Designing a minibinder against a VOC family protein

The target is a VOC family protein from unclassified Pelagibacteraceae, or possibly one domain of it: MFYSGLCFGTDDLKKSGDFYDKVFKTIGVIRHQTTENEVGYGKNGEDECFWIIKPFNKKNATHGNGTQMIITAETKEHVDLFYDTAINSGGFDEGEPGLRDHTPNYYGAYIRDLDGNKIHIYTILN

The starting binder is: MDYRDLDVIDLALIKIGAIEESDDEEEKDLYRRVIKYLVKGGDLSDNPEYAAMARAAIRKYEAQ

Modelled complex:
Amino acid sequence: MFYSGLCFGTDDLKKSGDFYDKVFKTIGVIRHQTTENEVGYGKNGEDECFWIIKPFNKKNATHGNGTQMIITAETKEHVDLFYDTAINSGGFDEGEPGLRDHTPNYYGAYIRDLDGNKIHIYTILN
Amino acid sequence: MDYRDLDVIDLALIKIGAIEESDDEEEKDLYRRVIKYLVKGGDLSDNPEYAAMARAAIRKYEAQ
């Protein structure tokens, strides 16, 4: 993978952090640090690769049209758990877990976080 | 350990482990139902069958 990580903006660092703490736990991703302006996440024992941040210019965060994070899950059940946890933590539905017709055995879901940032999670069924 | 000592996401992940080790599609489907029940705020003390399944999944996890 050629990039080191991804940042999403938020207008409420604490609420966004509480959301991601629960949702990312479903895929083995944990909070590594919290500062006044950001919260960082990574797998246990690995470097941070995802941050939620207060925008540097102090204006309201935006989620961008056509932007999304894409996550590969280990199993169908992890896709389901990630999605269900996101919805029950205040996230929004953008596509319920299910097979996607563009690729054989492609099982995925779409959600938006509390700030409207889009996340796609999928796995290839065996 | 007791399922009352674990948070909901940990319980769900343990049950995913039990699904991955099962050869029984009916058992897998039942574990999937327990996971959905828990994530929606269900209380295992209100459902003896689901509580028994949670204990069984924990025993499998602990044996590893």

Every structure and outcome here reflects how a prediction model sees the interface, and none has been measured in a laboratory.

1. We begin with two swaps in the binder's first helix, lysine 15 to leucine and isoleucine 16 to valine. The predicted effect is strongly positive. Position 15 has no lasting contact with the target in either form. Ile16 lies against the target's Glu77, His78 and Leu81, while the smaller valine keeps only Glu77. Elsewhere, the binder's Glu20 gains a hydrogen bond to the target's Thr75, and its Ile9 lets go of the target's Lys22. Perhaps less bulk lets the helix settle differently, or perhaps leucine steadies the binder itself; we cannot separate the two. Both swaps carry forward into the reference, the best design so far.

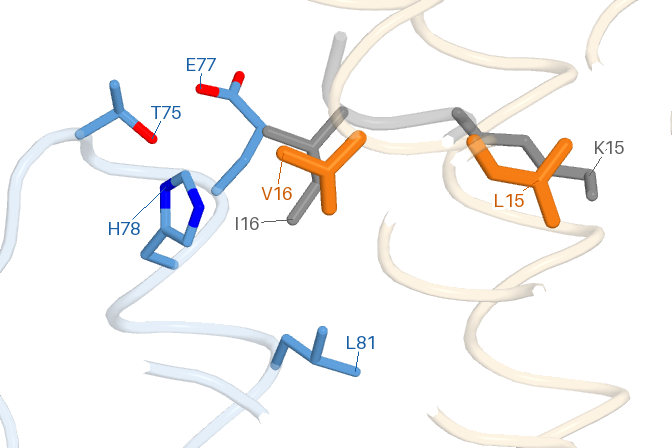
The swaps of isoleucine 16 to valine and lysine 15 to leucine are shown with the target's Thr75, Glu77, His78 and Leu81, with old side chains gray, new ones orange and target residues blue. Each close-up shows one of several predicted models, with close polar atoms joined by dashes; the description keeps to bonds found in a majority of the models.

2. This mutant changes isoleucine 9 to methionine and alanine 12 to serine. By the model, it is much less likely to bind. In the reference, Ile9 rests against the target's Lys25, Thr26 and Thr85, and methionine loses Thr26. Serine still meets the target's Leu81, as alanine does, but brings a hydroxyl to a greasy side chain. Either a looser fit or that added polarity could be responsible, and we keep neither swap.

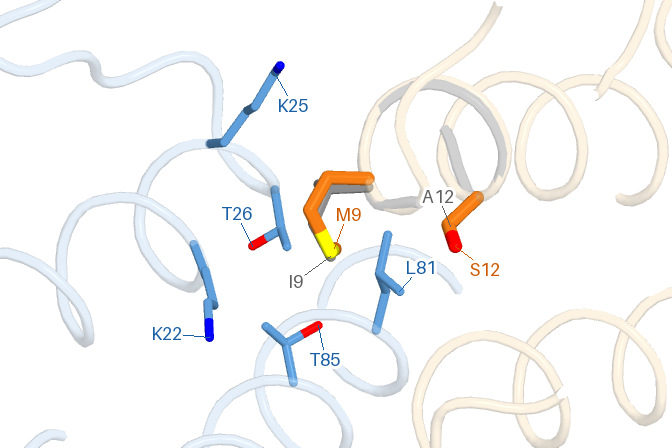
Isoleucine 9 to methionine and alanine 12 to serine are drawn with the target's Lys22, Lys25, Thr26, Leu81 and Thr85.

3. Now we take isoleucine 9 to phenylalanine and isoleucine 19 to leucine. The pair is predicted to be highly deleterious. The model cannot place this binder reliably, so we have no new contacts to read. The original isoleucines touch separate parts of the target, Ile9 around Lys25 and Thr26, and Ile19 at Glu77. An aromatic ring may be too bulky for the first site, but the change of shape at 19 could matter too.

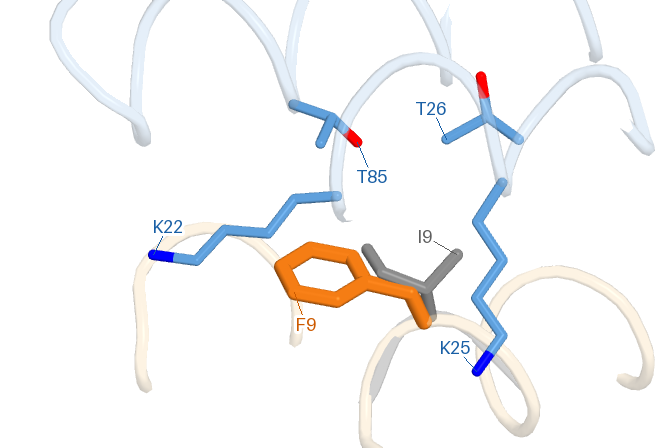
Isoleucine 9 to phenylalanine appears beside the target's Lys22, Lys25, Thr26 and Thr85.

4. In the loop before the first helix, we swap aspartate 7 to glycine. The predicted effect is negative. Asp7 forms a salt bridge with the target's Lys25, and glycine, having no side chain, offers nothing in its place. The lost charge pairing is the simplest explanation, although glycine may also loosen the loop. Aspartate stays.

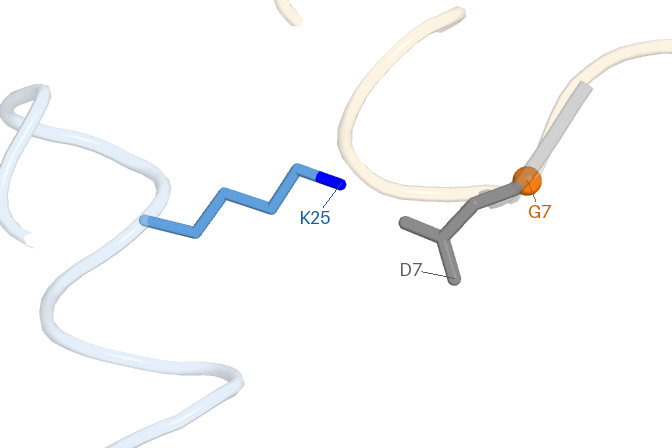
Aspartate 7 to glycine is shown with the target's Lys25.

5. Next comes isoleucine 9 to leucine, on its own. This mutant is less likely to bind, according to the model. Leucine keeps the target's Lys25 and Thr85 and picks up Lys22, but it loses Thr26, just as methionine does. Leucine and isoleucine are isomers, so this looks like a matter of shape. Isoleucine branches right next to the backbone, which may be what brings it snugly against Thr26.

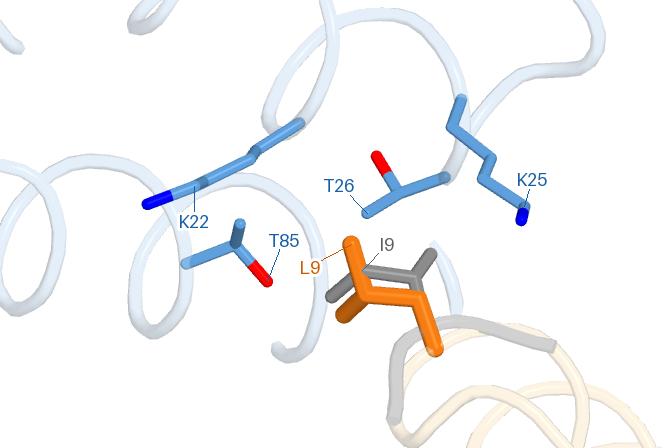
Isoleucine 9 to leucine is drawn among the target's Lys22, Lys25, Thr26 and Thr85.

6. We move to the binder's second helix and change lysine 40 to alanine. The swap is predicted to be beneficial. Both residues only graze the target's Asn88, so the contacts do not explain the gain. Alanine favors helices, and a small, uncharged side chain may simply sit more easily at this edge of the interface. Ala40 joins the reference.

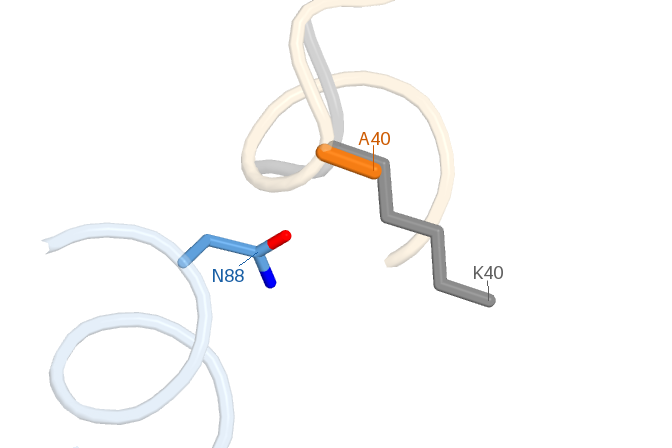
Lysine 40 to alanine is shown near the target's Asn88.

7. Here we combine leucine 13 to phenylalanine with valine 39 to lysine. The predicted effect is strongly negative, and the model finds no trustworthy arrangement for the complex. In the reference, Leu13 spans the target's Thr26 and Leu81, and Val39 leans on the target's Asp84. A ring could crowd the first site. Lysine might seem a natural partner for Asp84, but it also replaces a compact nonpolar contact with a long, charged chain. We cannot say which swap costs more.

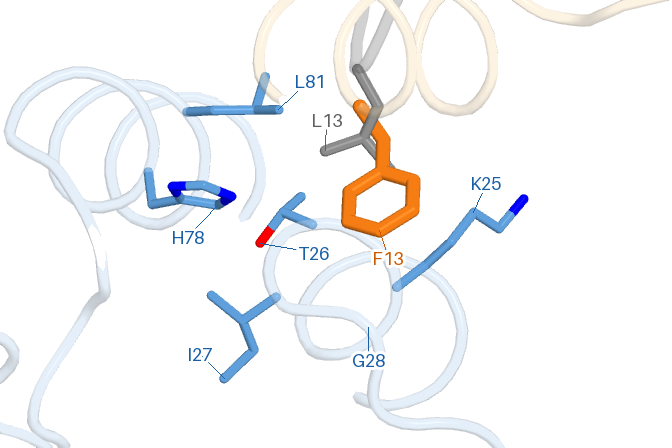
Leucine 13 to phenylalanine is drawn with the target's Lys25, Thr26, Ile27, Gly28, His78 and Leu81.

8. This mutant carries lysine 28 to alanine, in the second helix. It is predicted to be essentially neutral. Neither residue holds a contact with the target, and the only difference is that the binder's Glu20 now also rests against the target's Thr75. Position 28 seems to matter little for the interface, so the reference keeps its lysine.

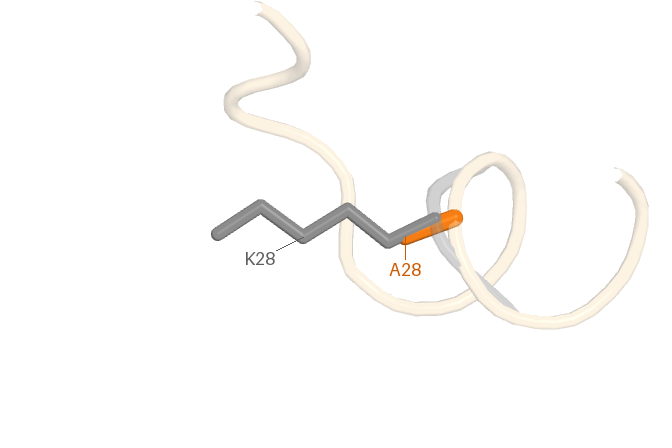
Lysine 28 to alanine is shown, with no target residue near enough to draw.

9. We now pair aspartate 7 to phenylalanine with leucine 13 to phenylalanine. Binding becomes far less likely in the model, which again cannot settle on a placement. The swaps remove the acid that pairs with the target's Lys25 and enlarge the side chain that fits between its Thr26 and Leu81. Both mutants with Phe13 behave this way, which casts suspicion on that ring, but each has a second swap that could contribute.

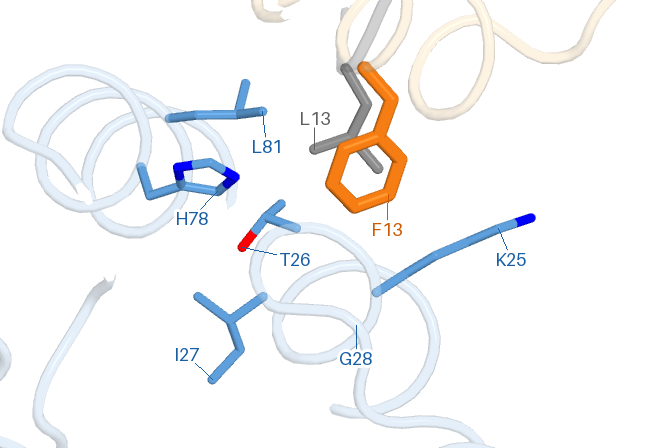
Leucine 13 to phenylalanine appears with target residues including Lys25, Thr26, His78 and Leu81.

10. Back in the loop, we change aspartate 7 to serine. This is predicted to be deleterious. Serine makes a hydrogen bond to the target's Lys25 where aspartate makes a salt bridge, and the binder's Glu20 adds some contact with the target's Thr75. Taken with the glycine result, this suggests that the negative charge is what counts at position 7, and that a neutral polar group is a poor substitute.

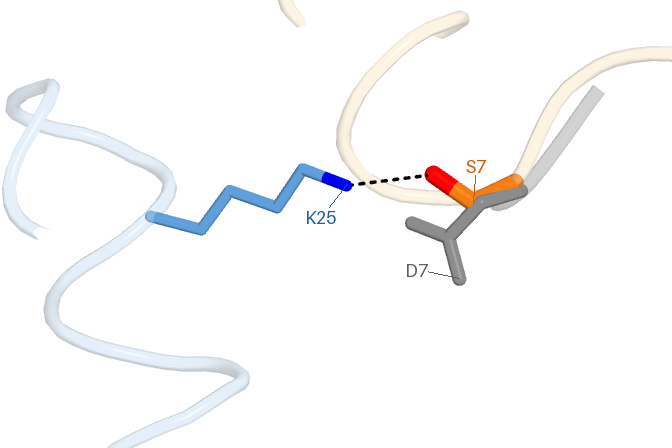
Aspartate 7 to serine is drawn next to the target's Lys25.

11. Our next swaps are glutamate 20 to arginine and alanine 40 to leucine. Together they have a negative predicted effect. Glu20 hydrogen-bonds to the target's Thr75 but sits near the like charge of its Glu77. Arginine gives up that hydrogen bond, still touches Thr75, and forms a salt bridge with the target's Glu74. Leu40 only brushes the target's Asn88, while the binder's Lys36 makes additional contact with the target's Asp84. The charges look better matched, yet the design falls back, possibly because of the lost hydrogen bond or the extra bulk at 40.

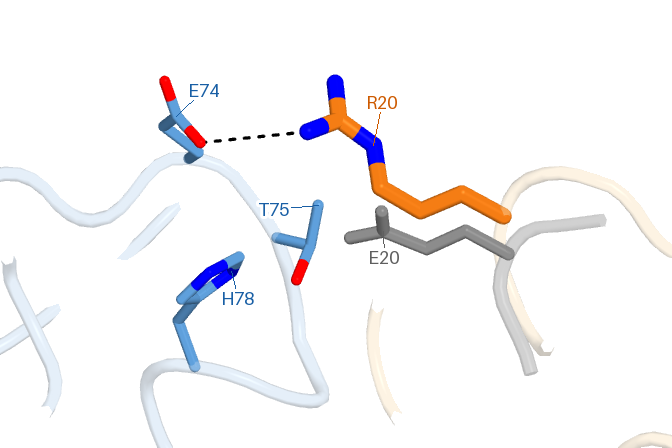
Glutamate 20 to arginine is shown with the target's Glu74, Thr75 and His78.

12. We try alanine 40 to aspartate alone. The model makes this mutant much less likely to bind. Aspartate gains a hydrogen bond to the target's Asn88, which alanine hardly reaches. The binder's Glu20 also nestles against the target's Thr75 and escapes the nearby charge of Glu77. These changes look favorable, so they do not account for the drop. Aspartate is a poor helix former, and it may bring a negative charge too near the target's Asp84, but both ideas are inferences.

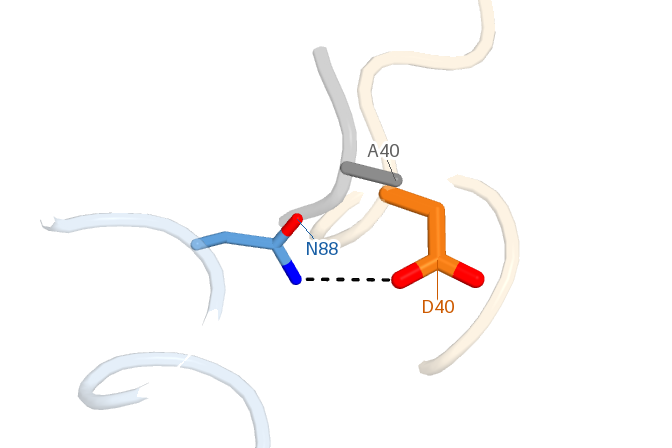
Aspartate 40, replacing alanine, is drawn with the target's Asn88.

13. This mutant has isoleucine 19 to lysine and glutamate 20 to threonine. The predicted effect is large and negative. Lys19 keeps isoleucine's contact with the target's Glu77 and adds a salt bridge to it, but the binder's Arg32 loses its own bridge to that same glutamate. Thr20 gives up the hydrogen bond to the target's Thr75 and only skims Glu77, and the binder's Ile9 slips off the target's Thr85. The new lysine may merely compete with Arg32, while threonine may be too short to do the job of Glu20.

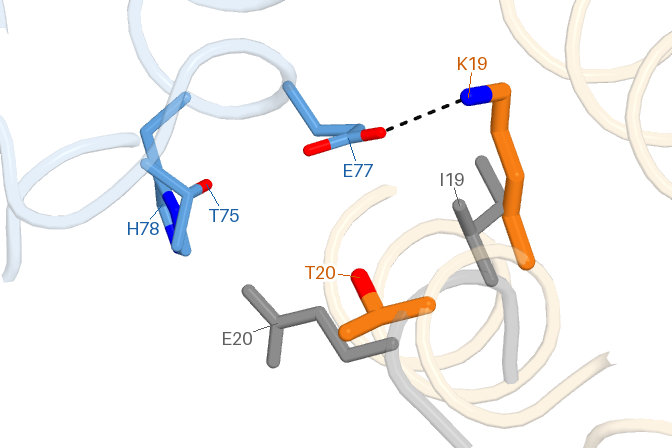
Isoleucine 19 to lysine and glutamate 20 to threonine are shown with the target's Thr75, Glu77 and His78.

14. Now we swap aspartate 10 to glutamate and glutamate 20 to asparagine. The combination is predicted to be deleterious. Glu10 preserves the salt bridge to the target's Lys25 and also lies along that side chain. Asn20 has only glancing contact with the target's Thr75, Glu77 and His78. Every replacement so far at 20 loses the hydrogen bond to Thr75 and belongs to a poorer design, which hints that the bond matters, though none of them is tested alone.

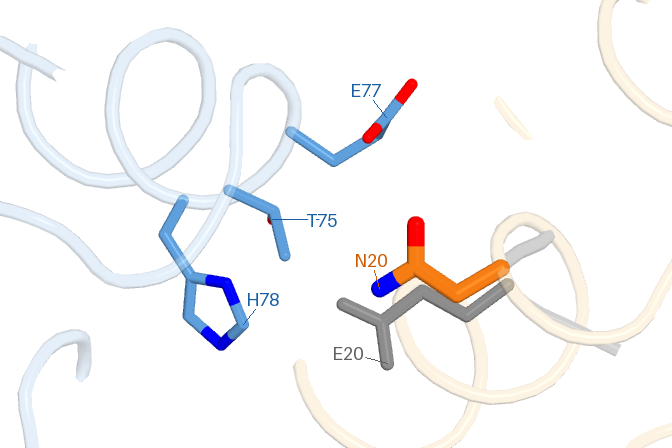
Glutamate 20 to asparagine appears with the target's Thr75, Glu77 and His78.

15. We change aspartate 10 to methionine and leucine 13 to methionine. Predicted binding is far less likely. Met10 cannot pair with the target's Lys25 and finds no other stable partner. Met13 keeps the target's Thr26 but loses Leu81. Further along the binder, Val16 reaches that leucine, and Glu20 touches the target's Thr75 and hydrogen-bonds to its His78. Apparently these gains cannot make up for losing both a salt bridge and a central nonpolar contact.

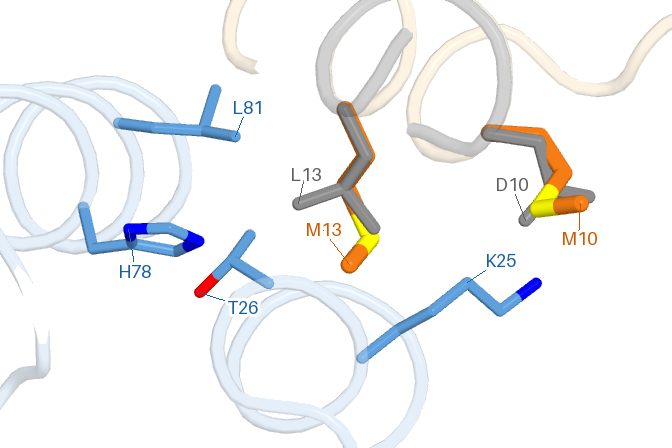
Leucine 13 to methionine and aspartate 10 to methionine are drawn with the target's Lys25, Thr26, His78 and Leu81.

16. Here aspartate 7 to serine returns, together with aspartate 10 to glutamine. The pair is predicted to be strongly deleterious. Both salt bridges to the target's Lys25 give way to faint contacts, and a little extra contact between the binder's Glu20 and the target's Thr75 does not compensate. The drop is larger than with Ser7 alone against the same reference, which suggests that Asp10 makes its own contribution to holding that lysine.

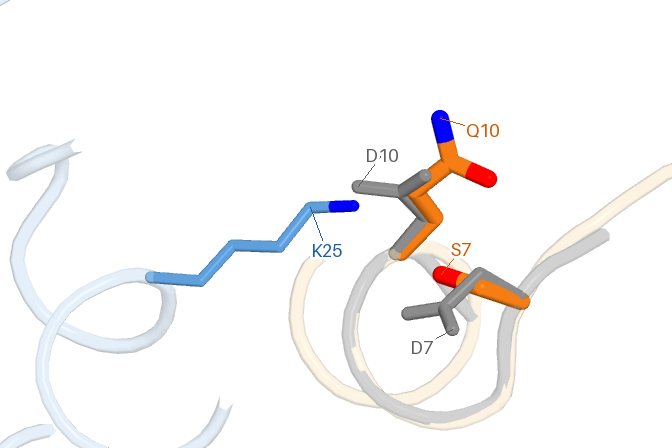
Aspartate 7 to serine and aspartate 10 to glutamine are shown with the target's Lys25.

17. This mutant takes arginine 4 to lysine and isoleucine 19 to valine. By the model, it is more likely to bind. Position 4, in the loop, stays clear of the target either way, and Val19 touches the target's Glu77 as isoleucine does. The differences lie at other binder positions. Val16 now reaches the target's Leu81, and Glu20 rests against Thr75 and Glu77 without the earlier close approach of like charges, although Ile9 loses the target's Thr85. A smaller side chain at 19 may let the helix seat better, but we cannot exclude a role for Lys4. Both swaps enter the reference.

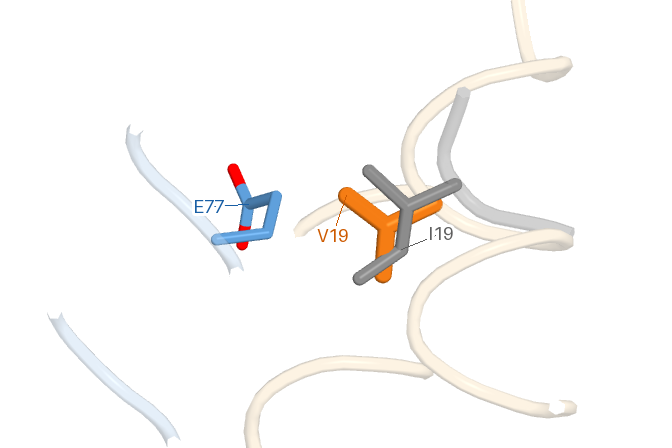
Isoleucine 19 to valine is drawn beside the target's Glu77.

18. We swap alanine 40 to tyrosine. The predicted effect is negative. Where alanine has only a marginal contact, tyrosine lies across the target's Asp84, Ile87 and Asn88 and hydrogen-bonds to Asp84. The binder's Val39 also gains a backbone hydrogen bond to Asn88. However, the binder's Lys36 loses its salt bridge to Asp84, Val16 leaves the target's Leu81, and Glu20 trades its snug contact with the target's Glu77 for charge repulsion. The ring seems to win local contacts by disturbing the wider fit, so alanine stays.

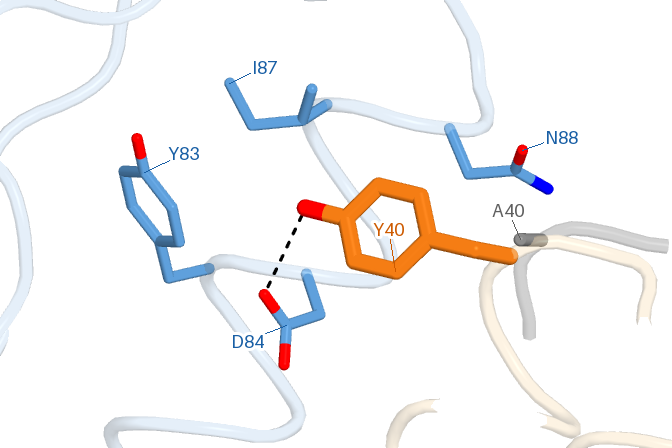
Alanine 40 to tyrosine is shown with the target's Tyr83, Asp84, Ile87 and Asn88.

The best design overall is mutant 17, which carries Lys4, Leu15, Val16, Val19 and Ala40. It has a confidently modelled interface and is predicted to be far more likely to bind than the starting design.

Its sequence is: MDYKDLDVIDLALILVGAVEESDDEEEKDLYRRVIKYLVAGGDLSDNPEYAAMARAAIRKYEAQ

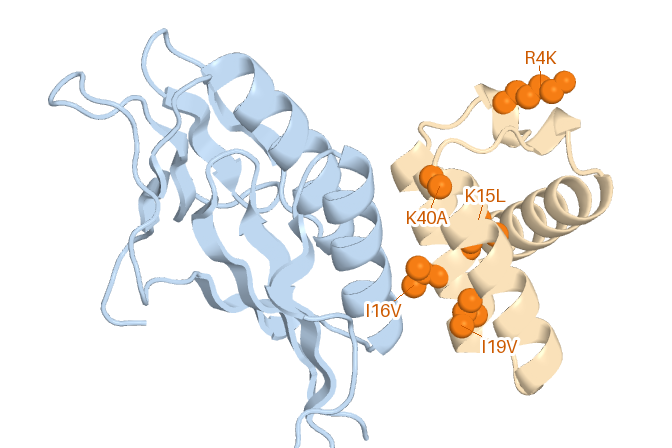
The final complex shows the target in pale blue and the binder in pale orange, with side chains that differ from the start as orange spheres.

So what does this target want? The predictions favor a binder whose first helix presents modestly sized nonpolar side chains. Ile9 meets the target's Lys25 and Thr26, Ala12 meets Leu81, Leu13 spans Thr26 and Leu81, and valines at 16 and 19 lie against Glu77, with Val16 also reaching Leu81. Shape appears to matter, since even leucine at 9 is disfavored.

Around that patch, the predictions favor acids at binder positions 7 and 10 for the target's Lys25, and glutamate at 20 for the hydrogen bond to its Thr75. From the second helix, Arg32 pairs with the target's Glu77 and Lys36 with its Asp84, though neither is varied here. Val39 rests against the target's Asp84, Thr85 and Asn88, and alanine does best among the residues tried at 40.

The predictions argue against neutralizing the acids at 7 and 10 and against large or charged residues at 40. Aromatic rings at 9 or 13 also look risky, although they appear only in paired swaps. In these models, a new hydrogen bond or salt bridge does not guarantee an improvement, particularly when it displaces a contact the binder already makes.